The target is a bacterial acetyltransferase, possibly a single domain of it, with this sequence: MGPGAIVTVMKLVGTRPIHTDRLVLRRWSVDDAQQMYDNLASDTEATRFVTWPPHPNVDATRLLLTGWVRGYDDPATFNWAVWLDEVIIGQIAVVDVDTRVNLAELGYCLGKRWWNHGYATETVKAVMSYLLDTAQVNKVEARHDPANIASGRVMENAGMVIEGLRRACVMDSCGPRDSQYHGLLRSEWRGQQADD

Its site is a helix and the loops at either end. The starting design is a helical minibinder of 92 residues: KKLTPEKIRRKAKNGKGIIEAYKELKKEFQEEFERIDEEYDRRLKEAREEGKSPEEIRRIIREYQKAIKTLVNRFVLLTRLTRELIAEVLSK

Predicted starting complex, target first:
Amino acid sequence: MGPGAIVTVMKLVGTRPIHTDRLVLRRWSVDDAQQMYDNLASDTEATRFVTWPPHPNVDATRLLLTGWVRGYDDPATFNWAVWLDEVIIGQIAVVDVDTRVNLAELGYCLGKRWWNHGYATETVKAVMSYLLDTAQVNKVEARHDPANIASGRVMENAGMVIEGLRRACVMDSCGPRDSQYHGLLRSEWRGQQADD
Amino acid sequence: KKLTPEKIRRKAKNGKGIIEAYKELKKEFQEEFERIDEEYDRRLKEAREEGKSPEEIRRIIREYQKAIKTLVNRFVLLTRLTRELIAEVLSK
Repeated sequence: MGPGAIVTVMKLVGTRPIHTDRLVLRRWSVDDAQQMYDNLASDTEATRFVTWPPHPNVDATRLLLTGWVRGYDDPATFNWAVWLDEVIIGQIAVVDVDTRVNLAELGYCLGKRWWNHGYATETVKAVMSYLLDTAQVNKVEARHDPANIASGRVMENAGMVIEGLRRACVMDSCGPRDSQYHGLLRSEWRGQQADD
Repeated sequence: KKLTPEKIRRKAKNGKGIIEAYKELKKEFQEEFERIDEEYDRRLKEAREEGKSPEEIRRIIREYQKAIKTLVNRFVLLTRLTRELIAEVLSK
């Protein structure tokens, strides 16, 4: 085993509440269906660059939330509703984990009404800190459509490092699409905290 | 008897048929959701009573999550298609 080949195990801490300066990140509830539908899942602009279509009615959203709520019995589930006061403004979750290298991939989405207020950066920073510190993952990554410049800036402002463009690596309704990757190692994140 | 995009498009040629297809769609997905939910309730209850490992229980939960995601994706697709076809009929 070579230098630096330390096998770390992600701690199965699950989706715990996270408080930031302005936001509360907490578990979804089936009762959240109407707000999630109104503010996020029906928003064609908020879903423009994600790989799933907007929901056509609240019934679709309620079905999805019912499944997500059962998922919390699995302590490897990381899936938060993003609250600004009493309003659900978005979602952030771990969408994939590679346990061989202890790598977690983030996905997030905010409703358009809450763009350009720093909420996305605040959300991503908080969840990265939780994953890197509390859950002790080795690396966090995120990806976006290259045309989604705003998402790239959120990732950079959250402290992620650009890693590269992967061609034809995700599928959507129009065929394979490119994806721009960013990532942050736990050692890099600790270095960023020491400088701050 | 399950609705498909092809069946929905055929019903669009008959405007009354497309409205009925929308009602059938909602009923079909509610019934399928109930079957999935009842099956996983049973599987989880049995696994816990039998003292199955945490890994086995997590596997059952992940299988449920996948089944629900698949159901939701199909429901979204067919609901969107049906609403677009109804809107075309009403805009004539």

The target's helix presents A60, L63, L64 and the small G67 and G71, along with the charged D59, R70 and D73. One flanking loop holds P53, P54 and P56, and the other D74 and P75. The binder lays its third helix along this surface, while its second helix supplies salt bridges. All structures and effects on binding described here are computed, not measured. Each trial mutates the parent, meaning the best design so far, and is judged against it.

Trial 1 combines D41→N, I61→Y and T79→D, and computed binding goes down sharply. In the parent, D41 pairs with target R70, I61 rests against target D73 and D74, and T79 meets target P56. The variant cannot be placed reliably, so lost charge pairing, crowding and an acid beside proline are only possible causes.

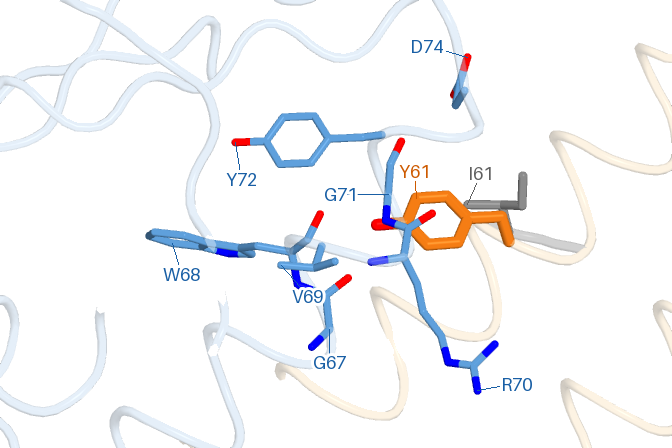
I61→Y laid onto the parent's pose near target R70, G71 and D74, with the old side chain gray, the new one orange and target residues blue. These views use one predicted model apiece and draw its polar contacts as dashes; the discussion ignores those that don't recur across predictions.

Trial 2 makes R58→N and Y64→L in the third helix, which is expected to reduce affinity. R58 lies against target D74 and P75, whereas asparagine only grazes P75. Leucine keeps tyrosine's contact with target R70 but not G67. Both replacements may be too short.

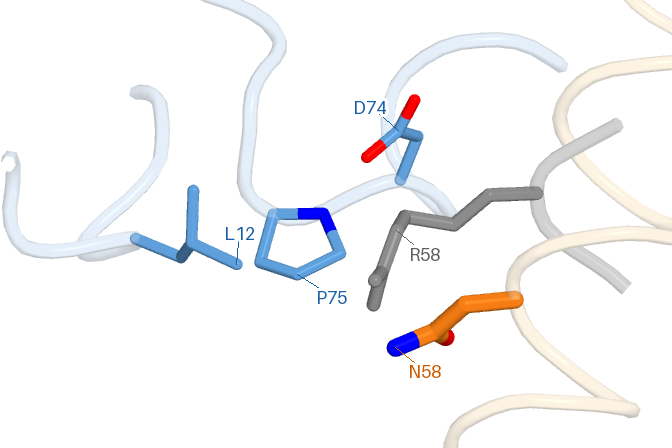
R58→N beside target L12, D74 and P75.

In trial 3, K26→R and R80→E send computed binding down. Position 26 keeps its salt bridge to target D59. Glutamate at 80 settles against target P56 and cannot donate arginine's hydrogen bond to the P54 backbone, a possible cost, though neither mutation is tested alone.

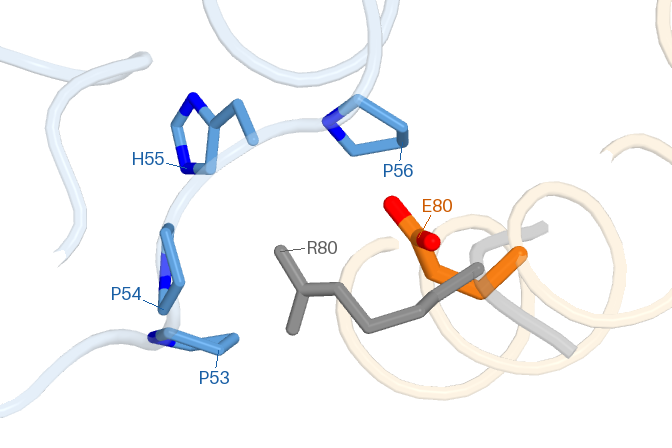
R80→E at the target loop from P53 to P56.

Trial 4 introduces R83→Q, and computed binding goes up. Arginine, late in the third helix, hydrogen-bonds to the backbone of target P56, while glutamine hardly reaches that residue. The contacts do not explain the gain, although a neutral side chain may suit this loop better. The variant becomes the parent.

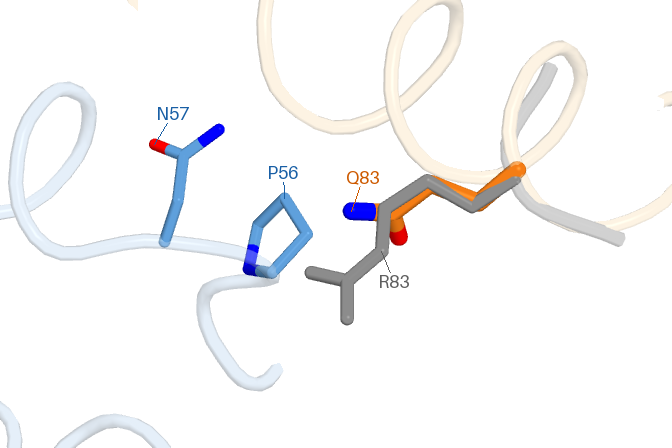
R83→Q near target P56 and N57.

With D41→A, R48→N and F75→Q in trial 5, computed binding holds level. The salt bridge from 41 to target R70 disappears, as does a marginal contact from 48 to target D73. Position 75 keeps target A60 but loses D59 and L63. New contacts elsewhere, including binder I68 and L71 against target L63, may compensate. The parent is retained.

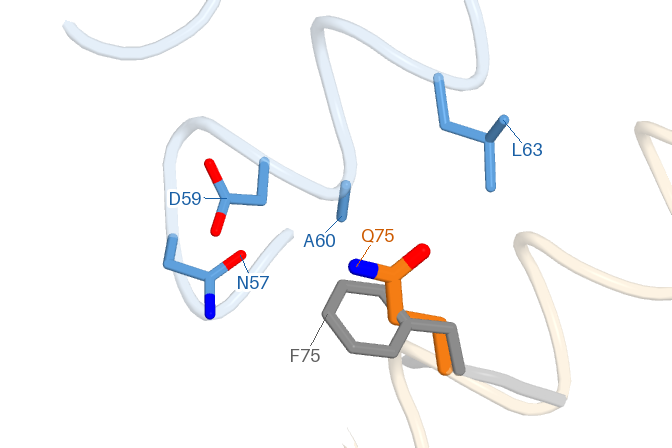
F75→Q among target N57, D59, A60 and L63.

Trial 6 pairs L71→F with T79→V and is expected to reduce affinity. Phenylalanine brushes target L63, where leucine has no stable contact, and valine meets target P56 as threonine does. These contacts offer no clear cause, but extra hydrophobicity brings no benefit here.

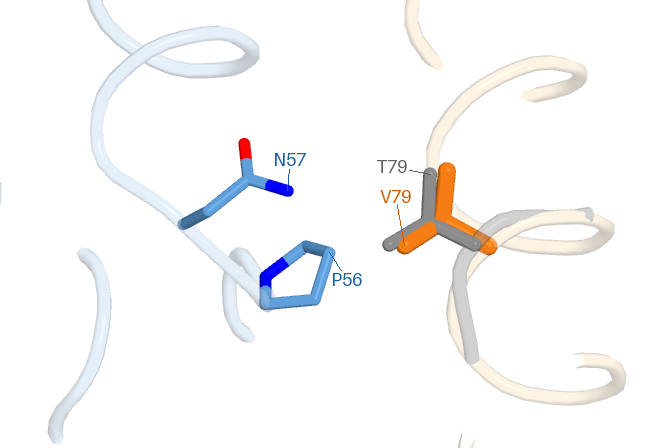
T79→V beside target P56 and N57.

Trial 7 brings Y64→S, N73→L and R80→I, and computed binding goes down. Isoleucine sits more firmly against target P53 and P56, but position 73 loses its faint touch on P53 and serine scarcely reaches target R70. As in trial 2, removing the aromatic ring at 64 is a plausible cost.

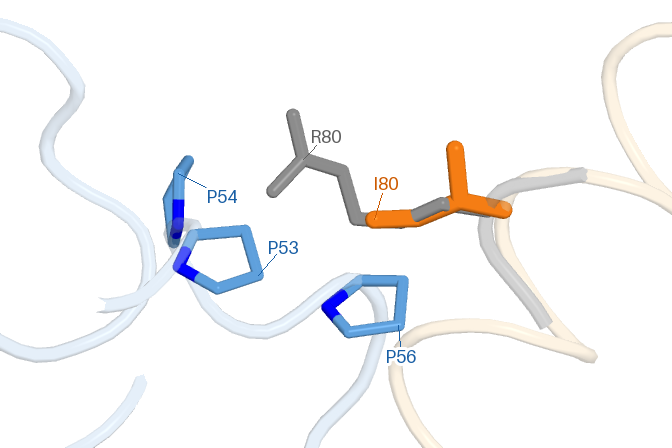
R80→I near target P53, P54 and P56.

The mutations of trial 8, D37→H and Q65→P, are expected to reduce affinity. At 37, a salt bridge to target R70 becomes a hydrogen bond. At 65, proline touches target G67 but gives up the hydrogen bond to its backbone and the contact with G71. Proline may also strain the binder's third helix.

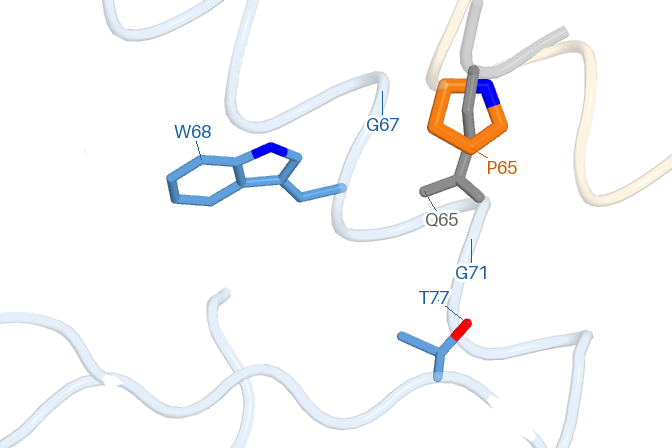
Q65→P facing target G67, W68 and G71.

Trial 9 makes Q65→M and R80→T, and computed binding goes up. Methionine stays against target G71 without the hydrogen bond to G67, while position 80 remains at the fringe of target P56. Glycine leaves room that a long nonpolar side chain could fill, though either mutation may be responsible. Both are carried forward.

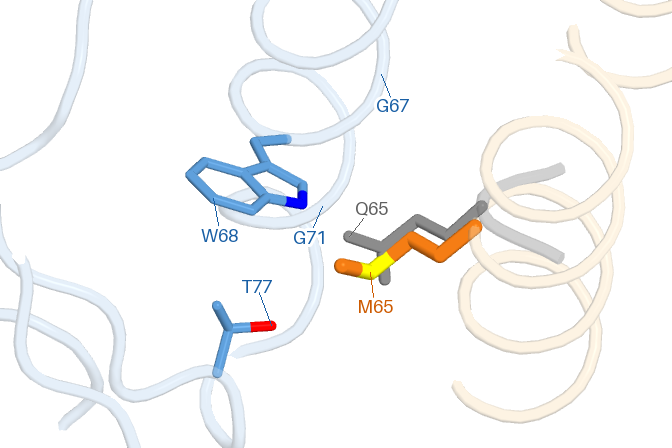
Q65→M facing target G67, W68 and G71.

In trial 10, P5→L and K23→E are expected to reduce affinity greatly. These positions, in the first and second helices, make no lasting contact with the target before or after, and binder Y22 even gains a hydrogen bond to target N57. The contacts leave the loss unexplained; an effect on the binder's fold or charge is possible.

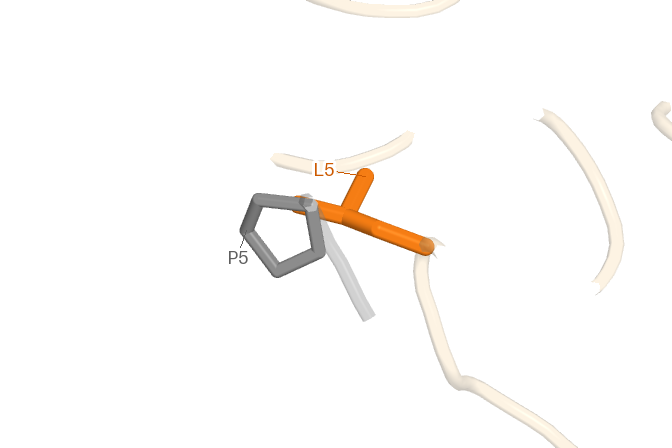
P5→L, with no target residue near enough to draw.

Trial 11 combines R62→Y and V76→G, and computed binding goes far down. The parent's R62 forms a salt bridge with target D74, and V76 nestles against target P53 and P56. No reliable placement emerges for the variant. Losing the charge, losing the packing or loosening the helix with glycine could each contribute.

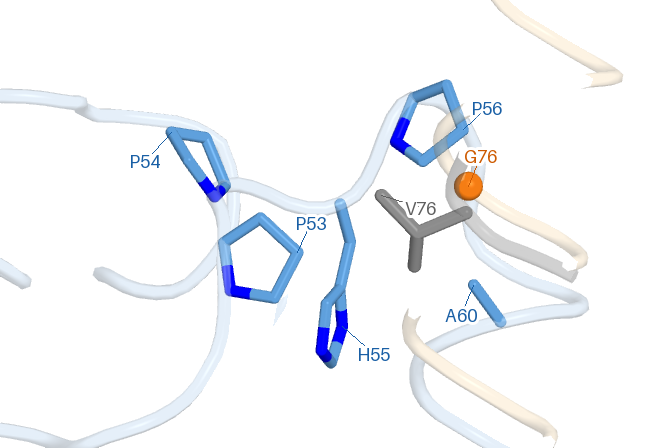
V76→G near target P53, P56 and A60.

With M65→S alone in trial 12, computed binding goes down. Methionine lies against target G71, whereas serine only skims G67 and G71. This suggests that position 65 needs enough length to reach the target's helix.

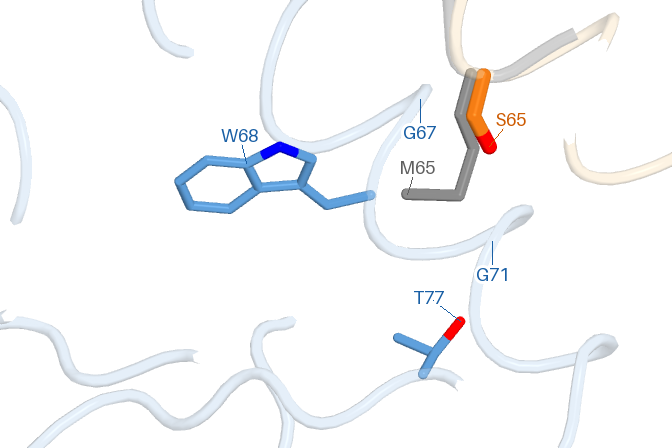
M65→S facing target G67, W68 and G71.

Trial 13 introduces F33→Q and Q83→N, a pair expected to enhance affinity. In the second helix, position 33 keeps target L63 but lets go of T66, and binder D37 loses its salt bridge to target R70. Asparagine at 83 remains only lightly in touch with target P56. Nothing in these contacts accounts for the gain. Both mutations enter the parent.

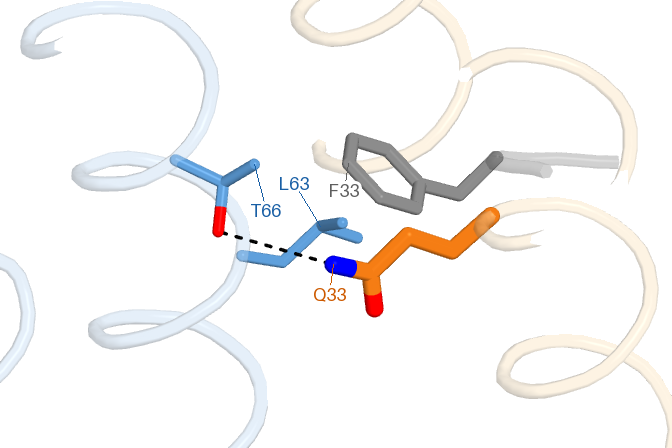
F33→Q beside target L63 and T66.

V76→I, in trial 14, leaves computed binding essentially unchanged. Isoleucine keeps target P53 and P56 and adds H55, so valine seems already to supply the useful packing. The parent keeps valine.

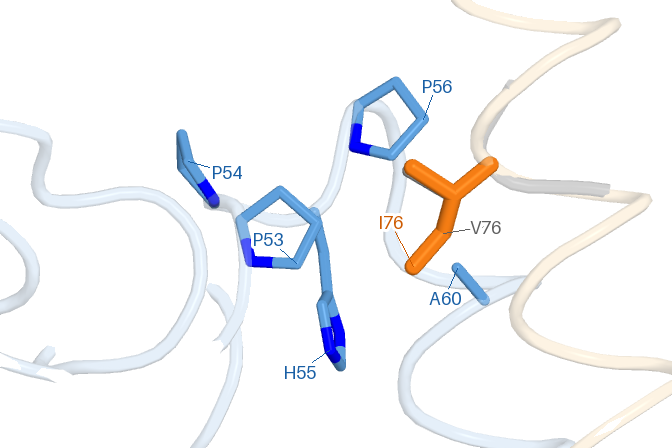
V76→I near target P53, H55 and P56.

Trial 15 makes R62→T, which is expected to reduce affinity. The salt bridge to target D74 gives way to a glancing contact. Since this mutation stands alone, it supports a role for arginine's reach and positive charge.

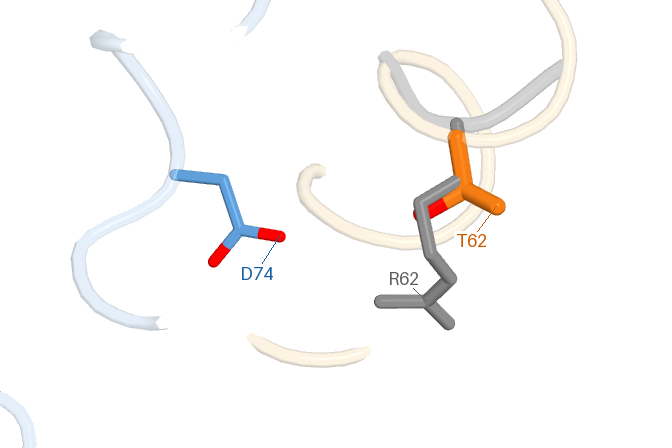
R62→T opposite target D74.

Trial 16 combines F29→A, F75→Y and N83→Q, and computed binding goes up. Tyrosine preserves the ring's contacts with target D59 and A60 and adds a hydrogen bond to N57. Glutamine, one carbon longer than asparagine, now hydrogen-bonds to the backbone of target P56. Position 29 has no stable target contact in either form. The new bonds plausibly help, but their shares cannot be separated. All three mutations are kept.

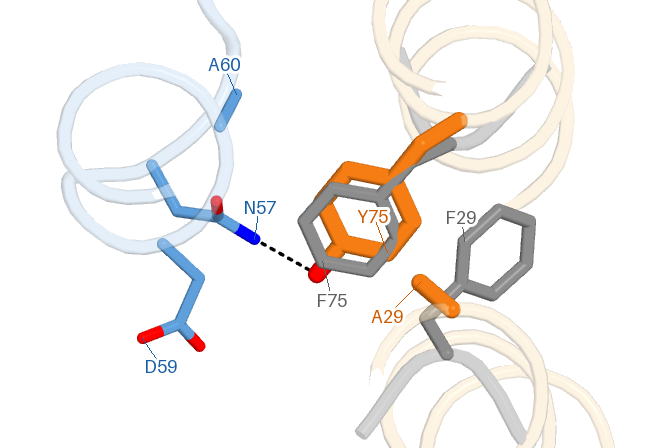
F75→Y and F29→A, shown with target N57, D59 and A60.

That variant is the best overall, with computed binding far above that of the start. It carries F29→A, F33→Q, Q65→M, F75→Y, R80→T and R83→Q: KKLTPEKIRRKAKNGKGIIEAYKELKKEAQEEQERIDEEYDRRLKEAREEGKSPEEIRRIIREYMKAIKTLVNRYVLLTTLTQELIAEVLSK

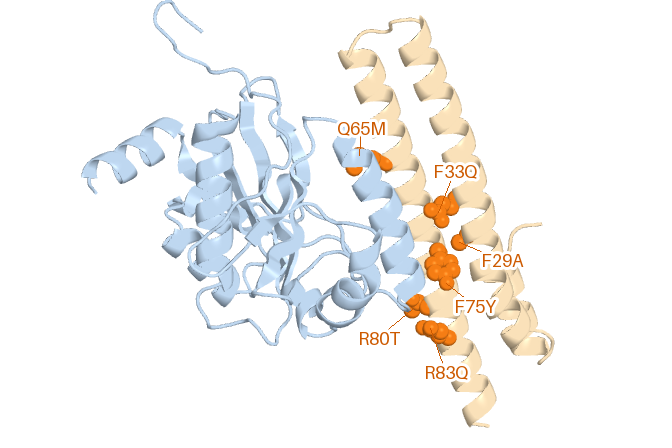
The final complex, with the target pale blue, the binder pale orange and side chains that differ from the start as orange spheres.

For this target, the predictions favor a largely nonpolar helical face with charged partners around it. Binder M65 and I68 cover the target's G71 and G67, L71 and V72 meet its L63, and V76 and T79 rest on its P56. Single mutations support methionine over serine at 65, either valine or isoleucine at 76, arginine at 62 opposite target D74, and glutamine over arginine at 83. Combined mutations suggest, less firmly, tyrosine at 64 against target R70, tyrosine at 75 near target N57, and a long side chain at 58. Binder K26 and D41 pair with target D59 and R70, although not every salt bridge appears essential. The predictions argue against shortening 62, 64 or 65 and, with the caution due to grouped mutations, against proline or glycine in the contact helix, acids facing the target's proline-rich loop, and assuming that positions outside the interface are free to change.